# Reading an Antibody Interface Edit by Edit: the S1 Motif of bS1

The target is the S1 motif domain of small ribosomal subunit protein bS1 from *Buchnera aphidicola* subsp. *Schizaphis graminum*.

Target sequence: GIEIKGIVKNLTDYGAFVDLGGVDGLLHITDMAWKRVKHPSEIVNVGDEINVKILKFDKERTRVSLGLK

Starting antibody Fv, VH then VL, each numbered sequentially along its chain: VH: QVQLQESGPGLVKPSETLSLTCTVSGGSISTNFWSWIRQPPGKGLEWIGYIFYNGIPRYNPSLKSRVTISVDTAKNQFSLNLNSVTAADTAVYYCARLPRPYPDDPDPDDNEDVWGQGTPVTVSS VL: DIVMTQSPLSLPVTPGEPASMSCRSSQSVELAEDLNLLDWYLQKPGQSPQLLIYLNSFRASGVSDRFSGSGSGTNFTLKISRVEAEDVGVYYCMQYLKFMITFGPGTKVDIK

The two are predicted to dock like this:
């Protein structure tokens, strides 16, 4: 769980894709706040610099999972 | 297919400013991040800096005091200014889009690097 | 600042035989378990650099399966299982941890 700064690249119904400086991660909507969030735009916007925590890296799928908490 | 082309003067006098432009074709500059990299004669690659599509740059600390990278979205271009040049700044200058792999990304270009062909710059009196 | 080193700096090779080269970083470039922010590039004579391996272990599109990356943390290896004449050039490792990019000095691969 390293904390790293990223830039919000794109929003979807299920989360935000965040650029980490050469690799992208997914900040899933359930990992954005301690309360229920209906859409990622309630918390972040495209172009925002945010601090995120790396939750895991799935090497087989090349998927980086992020959390905002 | 995204293509990058460097342009600018090949000869710059010491103490002056080196100015280069990279033209992006086949894609939009309003996505990704865009880099400048140089290579002195017979030497290795040195990263100068990059700029995010939202206009925020990052610079190599050894050059930061002399470097400005900017983006012109209307012209689909990004630029390098390097102030107060010396003979040590003689190099081939590349613009590049470095890869940002994410396999589920619907844009497959994020897994590919794109480089310009490089433009030689000589700093000489 | 992360310092990158590569060895050997010059690597004479024979076509058909395997080759191997290494890259070391002064600090770990492992951002999370198995996530190493380290790429390998090849610059063939007279050409711009081109990506071979990203995240230490994945081949770029169109790159032969003769190339593979391994290692973690501070120590990385690029291997060519069977060298071909077209593999001549300078191989650079590149790290990009903490939003800063550093290239290694390169390993120059030449036919013996």
């Amino acid at each position: 769980g390293i904390e790293i700064k990223g830039i919000v690249k794109n929003l979807t119904d299920y989360g935000a894709f965040v650029d980490l400086g050469g690799v992208d991660g997914l900040l899933h909507i359930t990992d954005m706040a301690w309360k229920r969030v209906k859409h990622p735009s309630e918390i972040v916007n495209v172009g925002d610099e945010i601090n995120v925590k790396i939750l895991k890296f799935d090497k087989e799928r090349t998927r980086v999972s992020l959390g905002l908490k | 297919q995204v293509q990058l082309q460097e342009s600018g003067p090949g000869l710059v006098k010491p103490s002056e400013t080196l100015s280069l432009t990279c033209t992006v074709s086949g894609g939009s500059i309003s996505t990704n991040f865009w880099s400048w990299i140089r290579q002195p004669p017979g030497k290795g690659l040195e990263w100068i800096g990059y700029i995010f599509y939202n206009g925020i740059p990052r610079y190599n600390p050894s050059l930061k005091s002399r470097v400005t990278i900017s983006v012109d979205t209307a012209k689909n271009q990004f630029s390098l200014n390097l102030n107060s040049v010396t003979a040590a700044d003689t190099a081939v200058y590349y613009c590049a889009r470095l890869p940002r792999p994410y396999p589920d990304d619907p844009d497959p270009d994020d897994n590919e690097d794109v480089w310009g062909q490089g433009t030689p710059v000589t700093v000489s009196s | 600042d992360i310092v990158m080193t590569q060895s050997p700096l010059s690597l004479p090779v024979t076509p058909g035989e395997p080759a191997s080269m290494s890259c070391r970083s002064s600090q770990s470039v492992e951002l999370a378990e198995d996530l190493n922010l380290l790429d390998w590039y090849l610059q063939k004579p007279g050409q711009s650099p081109q990506l071979l391996i990203y995240l230490n272990s994945f081949r770029a599109s169109g790159v032969s399966d003769r190339f593979s990356g391994s290692g973690s943390g501070t120590n990385f290896t690029l291997k060519i299982s069977r060298v071909e004449a077209e593999d001549v050039g300078v191989y650079y490792c590149m790290q990009y941890l903490k939003f800063m990019i550093t290239f290694g000095p390169g390993t120059k691969v030449d036919i013996k």

Every structure and every binding effect described here was calculated by a model; none was measured at the bench.

## 1. VH Phe33Val + VL Leu31Glu + VL Ser57Asp

In this binder, VH Phe33Val + VL Leu31Glu + VL Ser57Asp is predicted to reduce binding. The parent sequence, here the starting design, stays as it was. In the parent, VH Phe33 (CDR-H1) rests on target Gly22, VL Leu31 (CDR-L1) sits against target Ile4 and Ile54, and VL Ser57 only grazes target Lys59. With the edits, the model no longer places any of the three side chains reliably. A likely contributor is Glu31, which brings a negative charge to a spot lined by two isoleucines, but three edits moved together and none can be blamed alone.

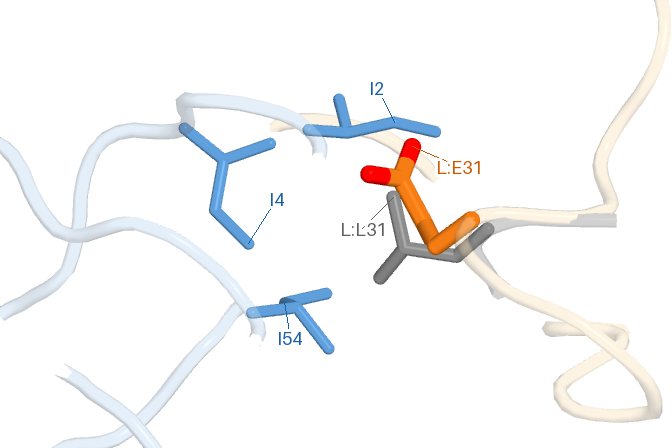
Close-up of VL Leu31Glu near target Ile2, Ile4 and Ile54, with the old side chain in gray, the new one in orange and the target's residues in blue. Dashes in these pictures mark polar contacts in a single prediction; the discussion ignores those that don't recur across predictions.

## 2. VH Ile56Thr + VL Glu30Pro + VL Ala32Pro

The way I see it, VH Ile56Thr + VL Glu30Pro + VL Ala32Pro is a predicted loss for binding, so the parent sequence is kept. The old contacts explain little: VH Ile56 (CDR-H2) and VL Glu30 (CDR-L1) have no lasting contact with the target, and VL Ala32 only brushes target Ile54. The new side chains have no dependable modelled position. Proline is rigid, so two of them in CDR-L1 may disturb the loop that carries Leu31; that is an inference, and the threonine's share is unknown.

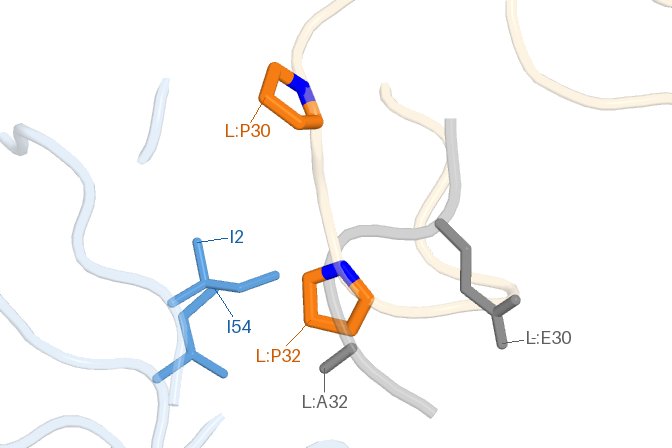
Close-up of VL Ala32Pro and VL Glu30Pro near target Ile2 and Ile54.

## 3. VH Tyr102Asp

VH Tyr102Asp, within the binding region of the binder, is predicted to have a neutral influence on binding to the target. It is not carried forward. Tyr102 (CDR-H3) lies across target Phe17, Asp24, Gly25 and Arg63. Asp102 is smaller and makes only glancing contact with Phe17, Asp24 and Arg63, while VL Phe99 loses its contact with target Lys5. A broad aromatic contact disappears at almost no predicted cost. One possible reason is that the aspartate's attraction to Arg63 offsets some of the lost packing, though Asp24 would repel it.

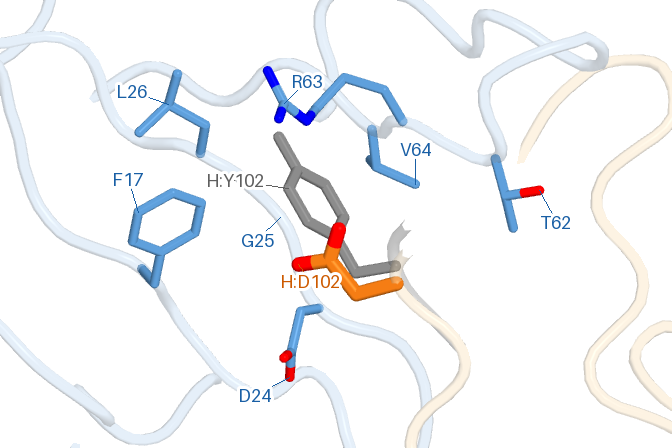
Close-up of VH Tyr102Asp among target Phe17, Asp24, Arg63 and their neighbors.

## 4. VL Tyr96His

Mutant: VL Tyr96His; predicted classification: affinity-enhancing. The edit joins the parent sequence. Tyr96 (CDR-L3) packs against target Gly22. His96 keeps that contact and adds a side-chain hydrogen bond to the backbone of target Gly21. Glycine offers no side chain to grip, so a polar group that reaches its backbone is a plausible source of the gain. Elsewhere the picture is mixed: VH Phe52 gains target Val46 and VH Ile56 gains target Gly47, while VH Asn54 loses its hydrogen bond to the Gly47 backbone and VL Leu35 loses target Val64.

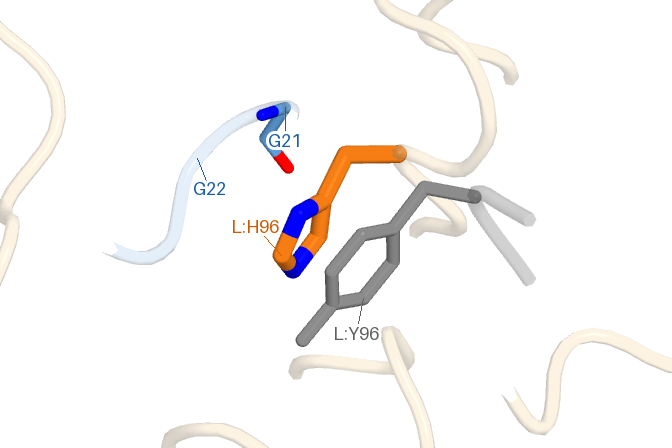
Close-up of VL Tyr96His at target Gly21 and Gly22.

## 5. VH Phe52Leu + VH Pro103Ile + VL Asp34Phe

Scored the VH Phe52Leu + VH Pro103Ile + VL Asp34Phe variant; predicted verdict: inconsequential. The parent sequence does not change. Each new residue keeps part of the old footprint. Leu52 (CDR-H2) holds target Ile7 but gives up Lys9 and Val46; Ile103 (CDR-H3) holds Thr62 but gives up Arg61; Phe34 (CDR-L1) still rests on Phe57. Swapping one nonpolar side chain for another at VH 52 and VH 103 may explain the mild result, although effects of opposite sign could also be cancelling.

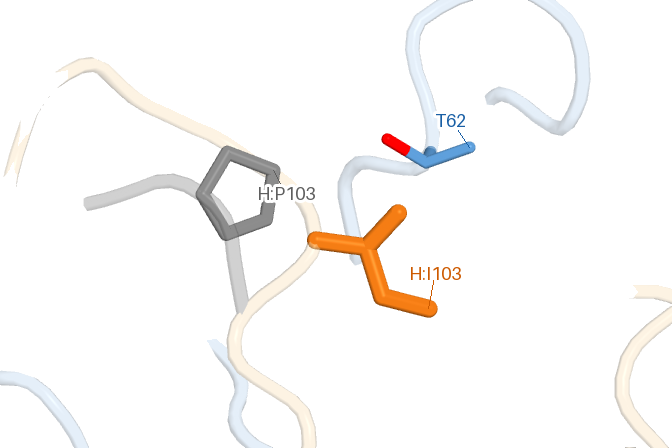
Close-up of VH Pro103Ile near target Thr62, with the old binder laid onto the new pose.

## 6. VH Phe33Trp

With VH Phe33Trp in place, the binder is predicted to outperform the running best, and the edit is carried forward. Phe33 (CDR-H1) packs on target Ile7 and Asp19. Trp33 still covers Ile7 and now forms a hydrogen bond with Asp19. Tryptophan is both large and able to hydrogen-bond, which phenylalanine is not, and that probably suits a site pairing a greasy residue with an acid. The gain comes despite lost contacts elsewhere: VH Phe52 with Val46, VH Ile56 with Gly47, and VL Phe99 with Lys5.

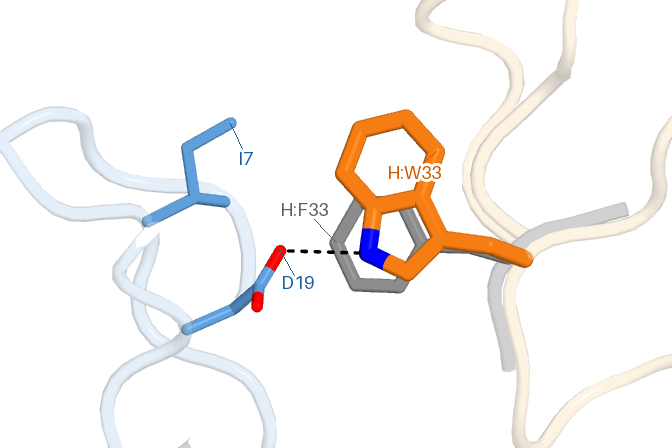
Close-up of VH Phe33Trp at target Ile7 and Asp19.

## 7. VH Pro101Leu

In this binder, VH Pro101Leu is not predicted to alter binding, so the parent sequence stands. Pro101 (CDR-H3) only skims target Thr62, whereas Leu101 packs on it properly. In exchange, VH Tyr53 drops target Val46 and VH Arg100 drops its packing on target Asp19. The new contact may simply be paid for by those losses. An added contact is not automatically an added benefit.

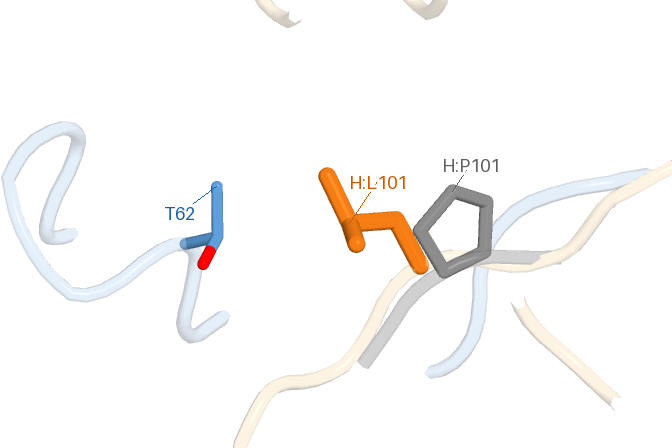
Close-up of VH Pro101Leu at target Thr62.

## 8. VL Leu31Tyr

The way I see it, VL Leu31Tyr is a large predicted loss for binding, and it is dropped. Leu31 (CDR-L1) nestles among target Ile4, Leu20 and Ile54. Tyr31 still touches both isoleucines but loses Leu20. Nearby, VL Asp34 gains target Lys59 and VL Phe99 gains target Gly6, while VH Tyr53 loses Val46 and VL Tyr54 loses a hydrogen bond to the Gly22 backbone. Tyrosine is bulkier and more polar than leucine, which may fit this nonpolar spot poorly, yet the contacts alone do not account for so large a drop.

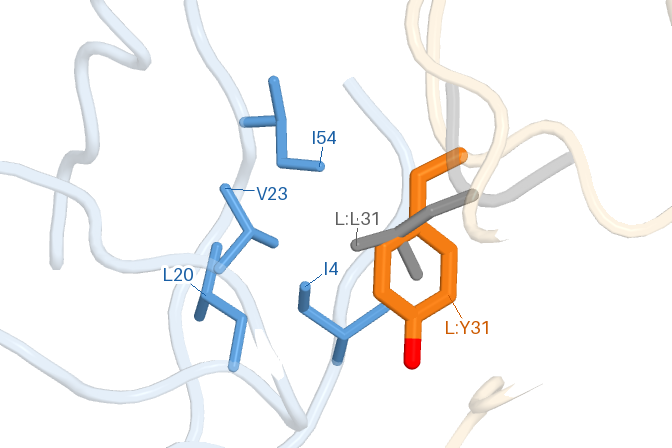
Close-up of VL Leu31Tyr among target Ile4, Leu20, Val23 and Ile54.

## 9. VH Pro106Glu

VH Pro106Glu, within the binding region of the binder, is predicted to have a neutral influence on binding to the target. The parent sequence is unchanged. Pro106 (CDR-H3) packs on target Phe17; Glu106 has no stable contact at all. Around it, VH Pro103 gains target Arg63 and VL Phe99 gains Gly6, while VH Phe52 loses Ile7 and VL Phe58 loses Phe57. The proline's contact with Phe17 seems to contribute little, perhaps because a charged side chain here can stay in water.

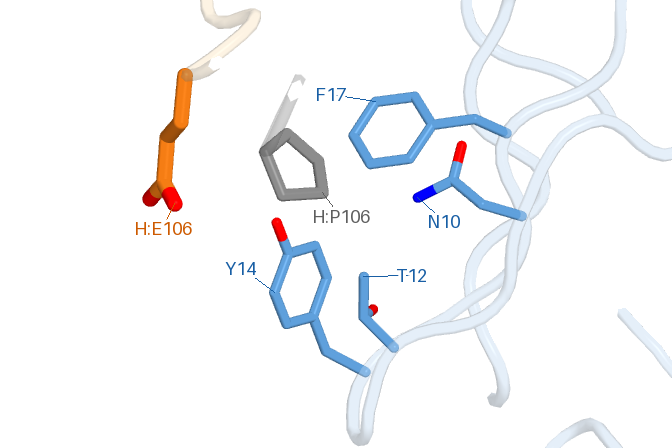
Close-up of VH Pro106Glu near target Asn10, Thr12, Tyr14 and Phe17.

## 10. VL Phe58Asn

Mutant: VL Phe58Asn; predicted classification: affinity-reducing. The parent sequence keeps its phenylalanine. Phe58 (CDR-L2) spreads over target Phe57, Lys59 and Thr62, and Asn58 retains only a light touch on Thr62. VH Tyr53 also loses Val46, and VL Tyr54 loses its hydrogen bond to the Gly22 backbone. Asparagine is small and polar, so it probably cannot replace the surface an aromatic ring covers here.

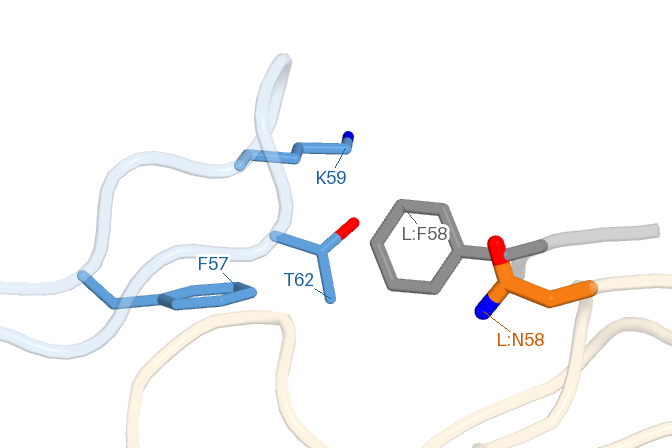
Close-up of VL Phe58Asn at target Phe57, Lys59 and Thr62.

## 11. VH Thr31Arg + VH Tyr102Ser + VH Pro106Glu

Scored the VH Thr31Arg + VH Tyr102Ser + VH Pro106Glu variant; predicted verdict: beneficial. All three edits enter the parent sequence. Arg31 (CDR-H1) lightly touches target Lys9, as Thr31 did, and now Asn10 too. Ser102 trades Tyr102's wide contact for a hydrogen bond to target Asp24. Glu106 again leaves Phe17, but VH Pro103 moves onto Phe17 and Asp24, and the backbone of VH Pro101 hydrogen-bonds to that of Asp24. A small polar residue at 102 may let the loop sit closer to Asp24. Pro106Glu was neutral alone in step 9; the other two remain untested singly.

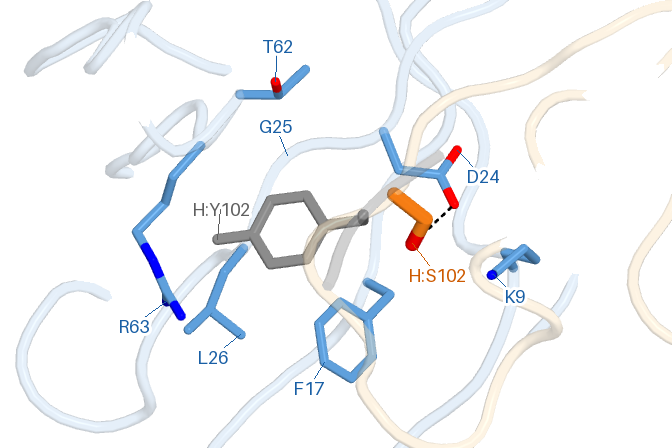
Close-up of VH Tyr102Ser near target Lys9, Phe17, Asp24 and Arg63.

## 12. VH Tyr53Gln + VL Phe99Ala

With VH Tyr53Gln + VL Phe99Ala in place, the binder is predicted to underperform the running best, and neither edit is kept. Tyr53 (CDR-H2) makes a hydrogen bond to the backbone of target Lys9, and Gln53 makes no stable contact. Phe99 (CDR-L3) covers target Gly6, Ile7, Asp19, Leu20 and Gly21, and Ala99 reaches none of them. The missing aromatic bulk at 99 is the likelier cause given how much it covered, but the pair was not separated.

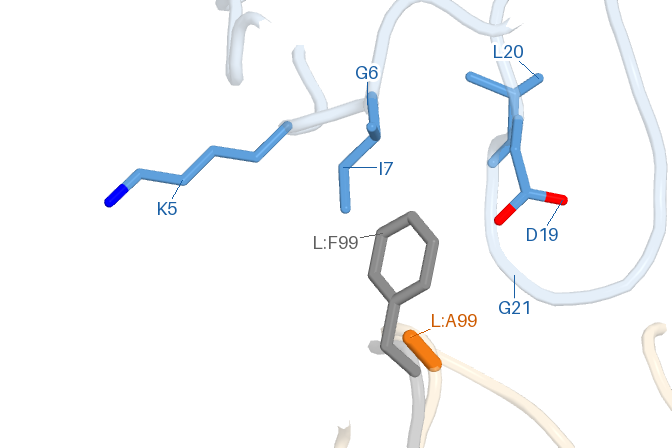
Close-up of VL Phe99Ala amid target Lys5, Gly6, Ile7, Asp19, Leu20 and Gly21.

## 13. VH Tyr53Leu + VH Pro101Leu

In this binder, VH Tyr53Leu + VH Pro101Leu is not predicted to alter binding; the parent sequence holds. Leu53 swaps the hydrogen bond to the Lys9 backbone for packing on Lys9. Leu101 keeps the backbone hydrogen bond with target Asp24, adds another with Gly22, and packs on Val23 and Thr62. Meanwhile VH Trp33 shifts from Ile7 to Gly21 and Gly22, VH Arg58 loses its salt bridge with Glu49, and VH Arg100 loses Lys9. Gains and losses plausibly balance.

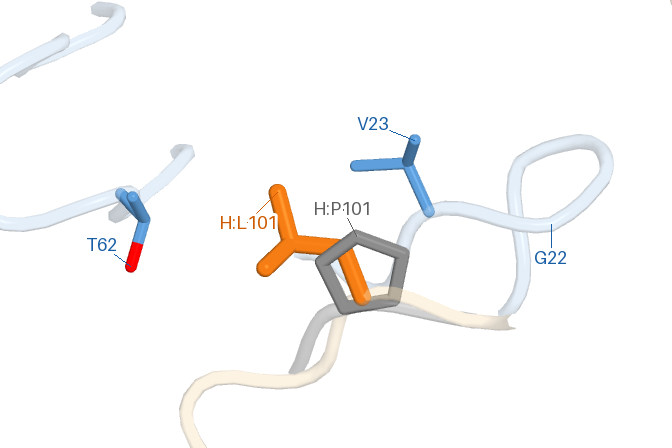
Close-up of VH Pro101Leu at target Gly22, Val23 and Thr62.

## 14. VH Asp104Glu + VH Asp107Asn + VL His96Tyr

The way I see it, VH Asp104Glu + VH Asp107Asn + VL His96Tyr is a predicted loss for binding, so all three are discarded. Glu104 (CDR-H3) still packs on target Phe17 but loses the hydrogen bond to Asn10. Asn107 is uncharged and forfeits the salt bridge with target Lys9. Tyr96 reverses step 4 and again lacks the hydrogen bond to the Gly21 backbone. Each change removes a polar interaction, which fits the decline, though their shares cannot be divided.

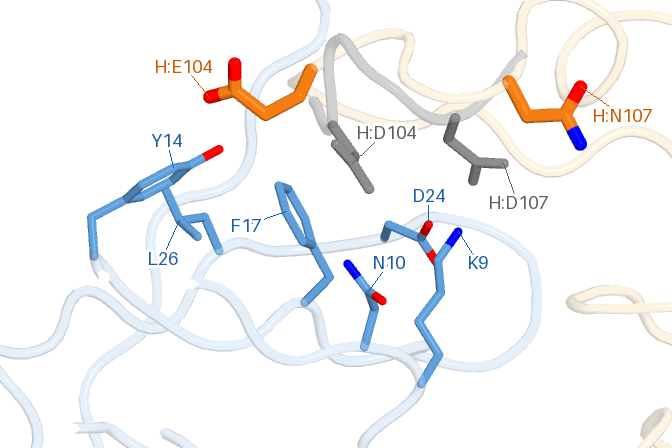
Close-up of VH Asp104Glu and VH Asp107Asn near target Lys9, Asn10, Phe17 and Asp24.

## 15. VH Tyr53Leu + VH Gly55Arg

VH Tyr53Leu + VH Gly55Arg, within the binding region of the binder, is predicted to favor binding to the target. Both edits join the parent sequence. Leu53 packs on target Lys9, as in step 13. Gly55 (CDR-H2) touches nothing, while Arg55 forms a side-chain hydrogen bond to the backbone of target Val46. VH Trp33 again moves to Gly21 and Gly22, now also packing on Asp19, and the Arg58 salt bridge with Glu49 is again lost. The new hydrogen bond is a reasonable explanation, since Tyr53Leu brought no gain in step 13, but it had a different partner there.

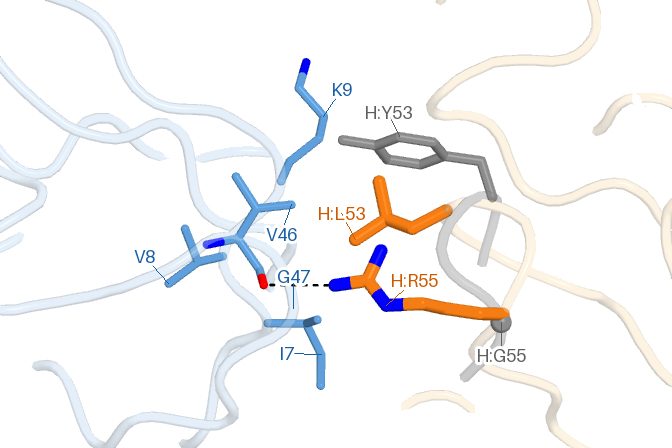
Close-up of VH Tyr53Leu and VH Gly55Arg near target Ile7, Val8, Lys9, Val46 and Gly47.

## 16. VL Leu31Phe + VL Phe58Val + VL Phe99Trp

Mutant: VL Leu31Phe + VL Phe58Val + VL Phe99Trp; predicted classification: strongly affinity-reducing. The parent sequence is retained. Phe31 keeps target Ile4, Leu20 and Ile54 and adds Val23. Val58 loses both Lys59 and Thr62. Trp99 loses Lys5 and Gly6, though its backbone gains a hydrogen bond with that of Gly21. Valine is probably too small to cover the surface under position 58, but the contacts do not fully explain so steep a fall, and the three edits are not separated.

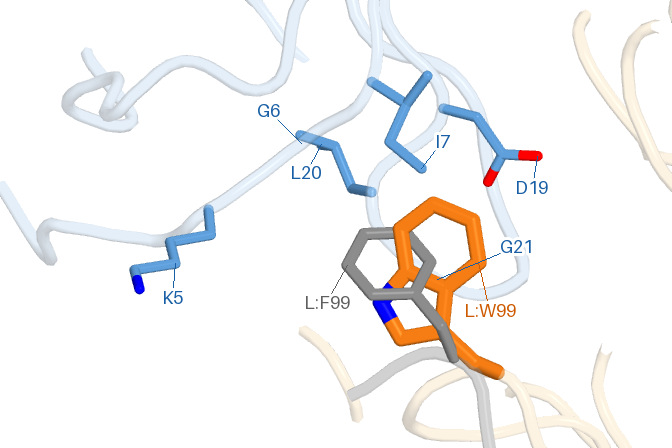
Close-up of VL Phe99Trp amid target Lys5, Gly6, Ile7, Asp19, Leu20 and Gly21.

## The best sequence

The best design is the one reached in step 15, predicted to be far better than the start. It carries VH Thr31Arg, Phe33Trp, Tyr53Leu, Gly55Arg, Tyr102Ser and Pro106Glu, plus VL Tyr96His.

Final antibody Fv, VH then VL: VH: QVQLQESGPGLVKPSETLSLTCTVSGGSISRNWWSWIRQPPGKGLEWIGYIFLNRIPRYNPSLKSRVTISVDTAKNQFSLNLNSVTAADTAVYYCARLPRPSPDDEDPDDNEDVWGQGTPVTVSS VL: DIVMTQSPLSLPVTPGEPASMSCRSSQSVELAEDLNLLDWYLQKPGQSPQLLIYLNSFRASGVSDRFSGSGSGTNFTLKISRVEAEDVGVYYCMQHLKFMITFGPGTKVDIK

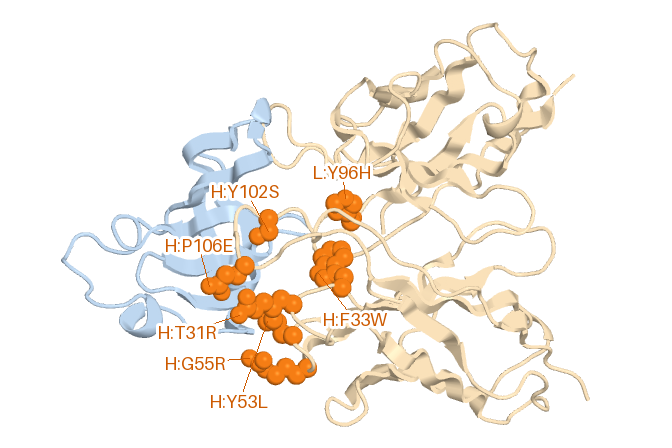
The whole final complex, with the target in pale blue, the binder in pale orange and the side chains that differ from the start as orange spheres.

## What this target wants from a binder

The predictions favor a nonpolar light-chain face. VL 31 wants leucine, against target Ile4, Leu20 and Ile54: tyrosine alone was far worse, and glutamate and phenylalanine appeared only in losing combinations. VL 58 wants phenylalanine over Lys59 and Thr62; asparagine alone was worse, and valine fell within a losing set. VL 99 probably wants phenylalanine too, although alanine and tryptophan were each tried only alongside other edits.

Near the target's glycines, polar reach pays. Histidine at VL 96, bonding to the Gly21 backbone, helped on its own. At VH 33, tryptophan beat phenylalanine, combining ring surface with a hydrogen bond to Asp19.

Charge should answer charge. VH Asp104 and Asp107 face target Lys9, and weakening them coincided with a loss, while VH Arg100, never varied, pairs with Asp19 and Asp24. Arginines at VH 31 and VH 55 look useful, but each arrived in company.

VH 101, 102 and 106 are more forgiving: single edits there changed little. What the predictions advise against is shrinking VL 58, replacing VL Leu31 and, more tentatively, putting prolines into CDR-L1.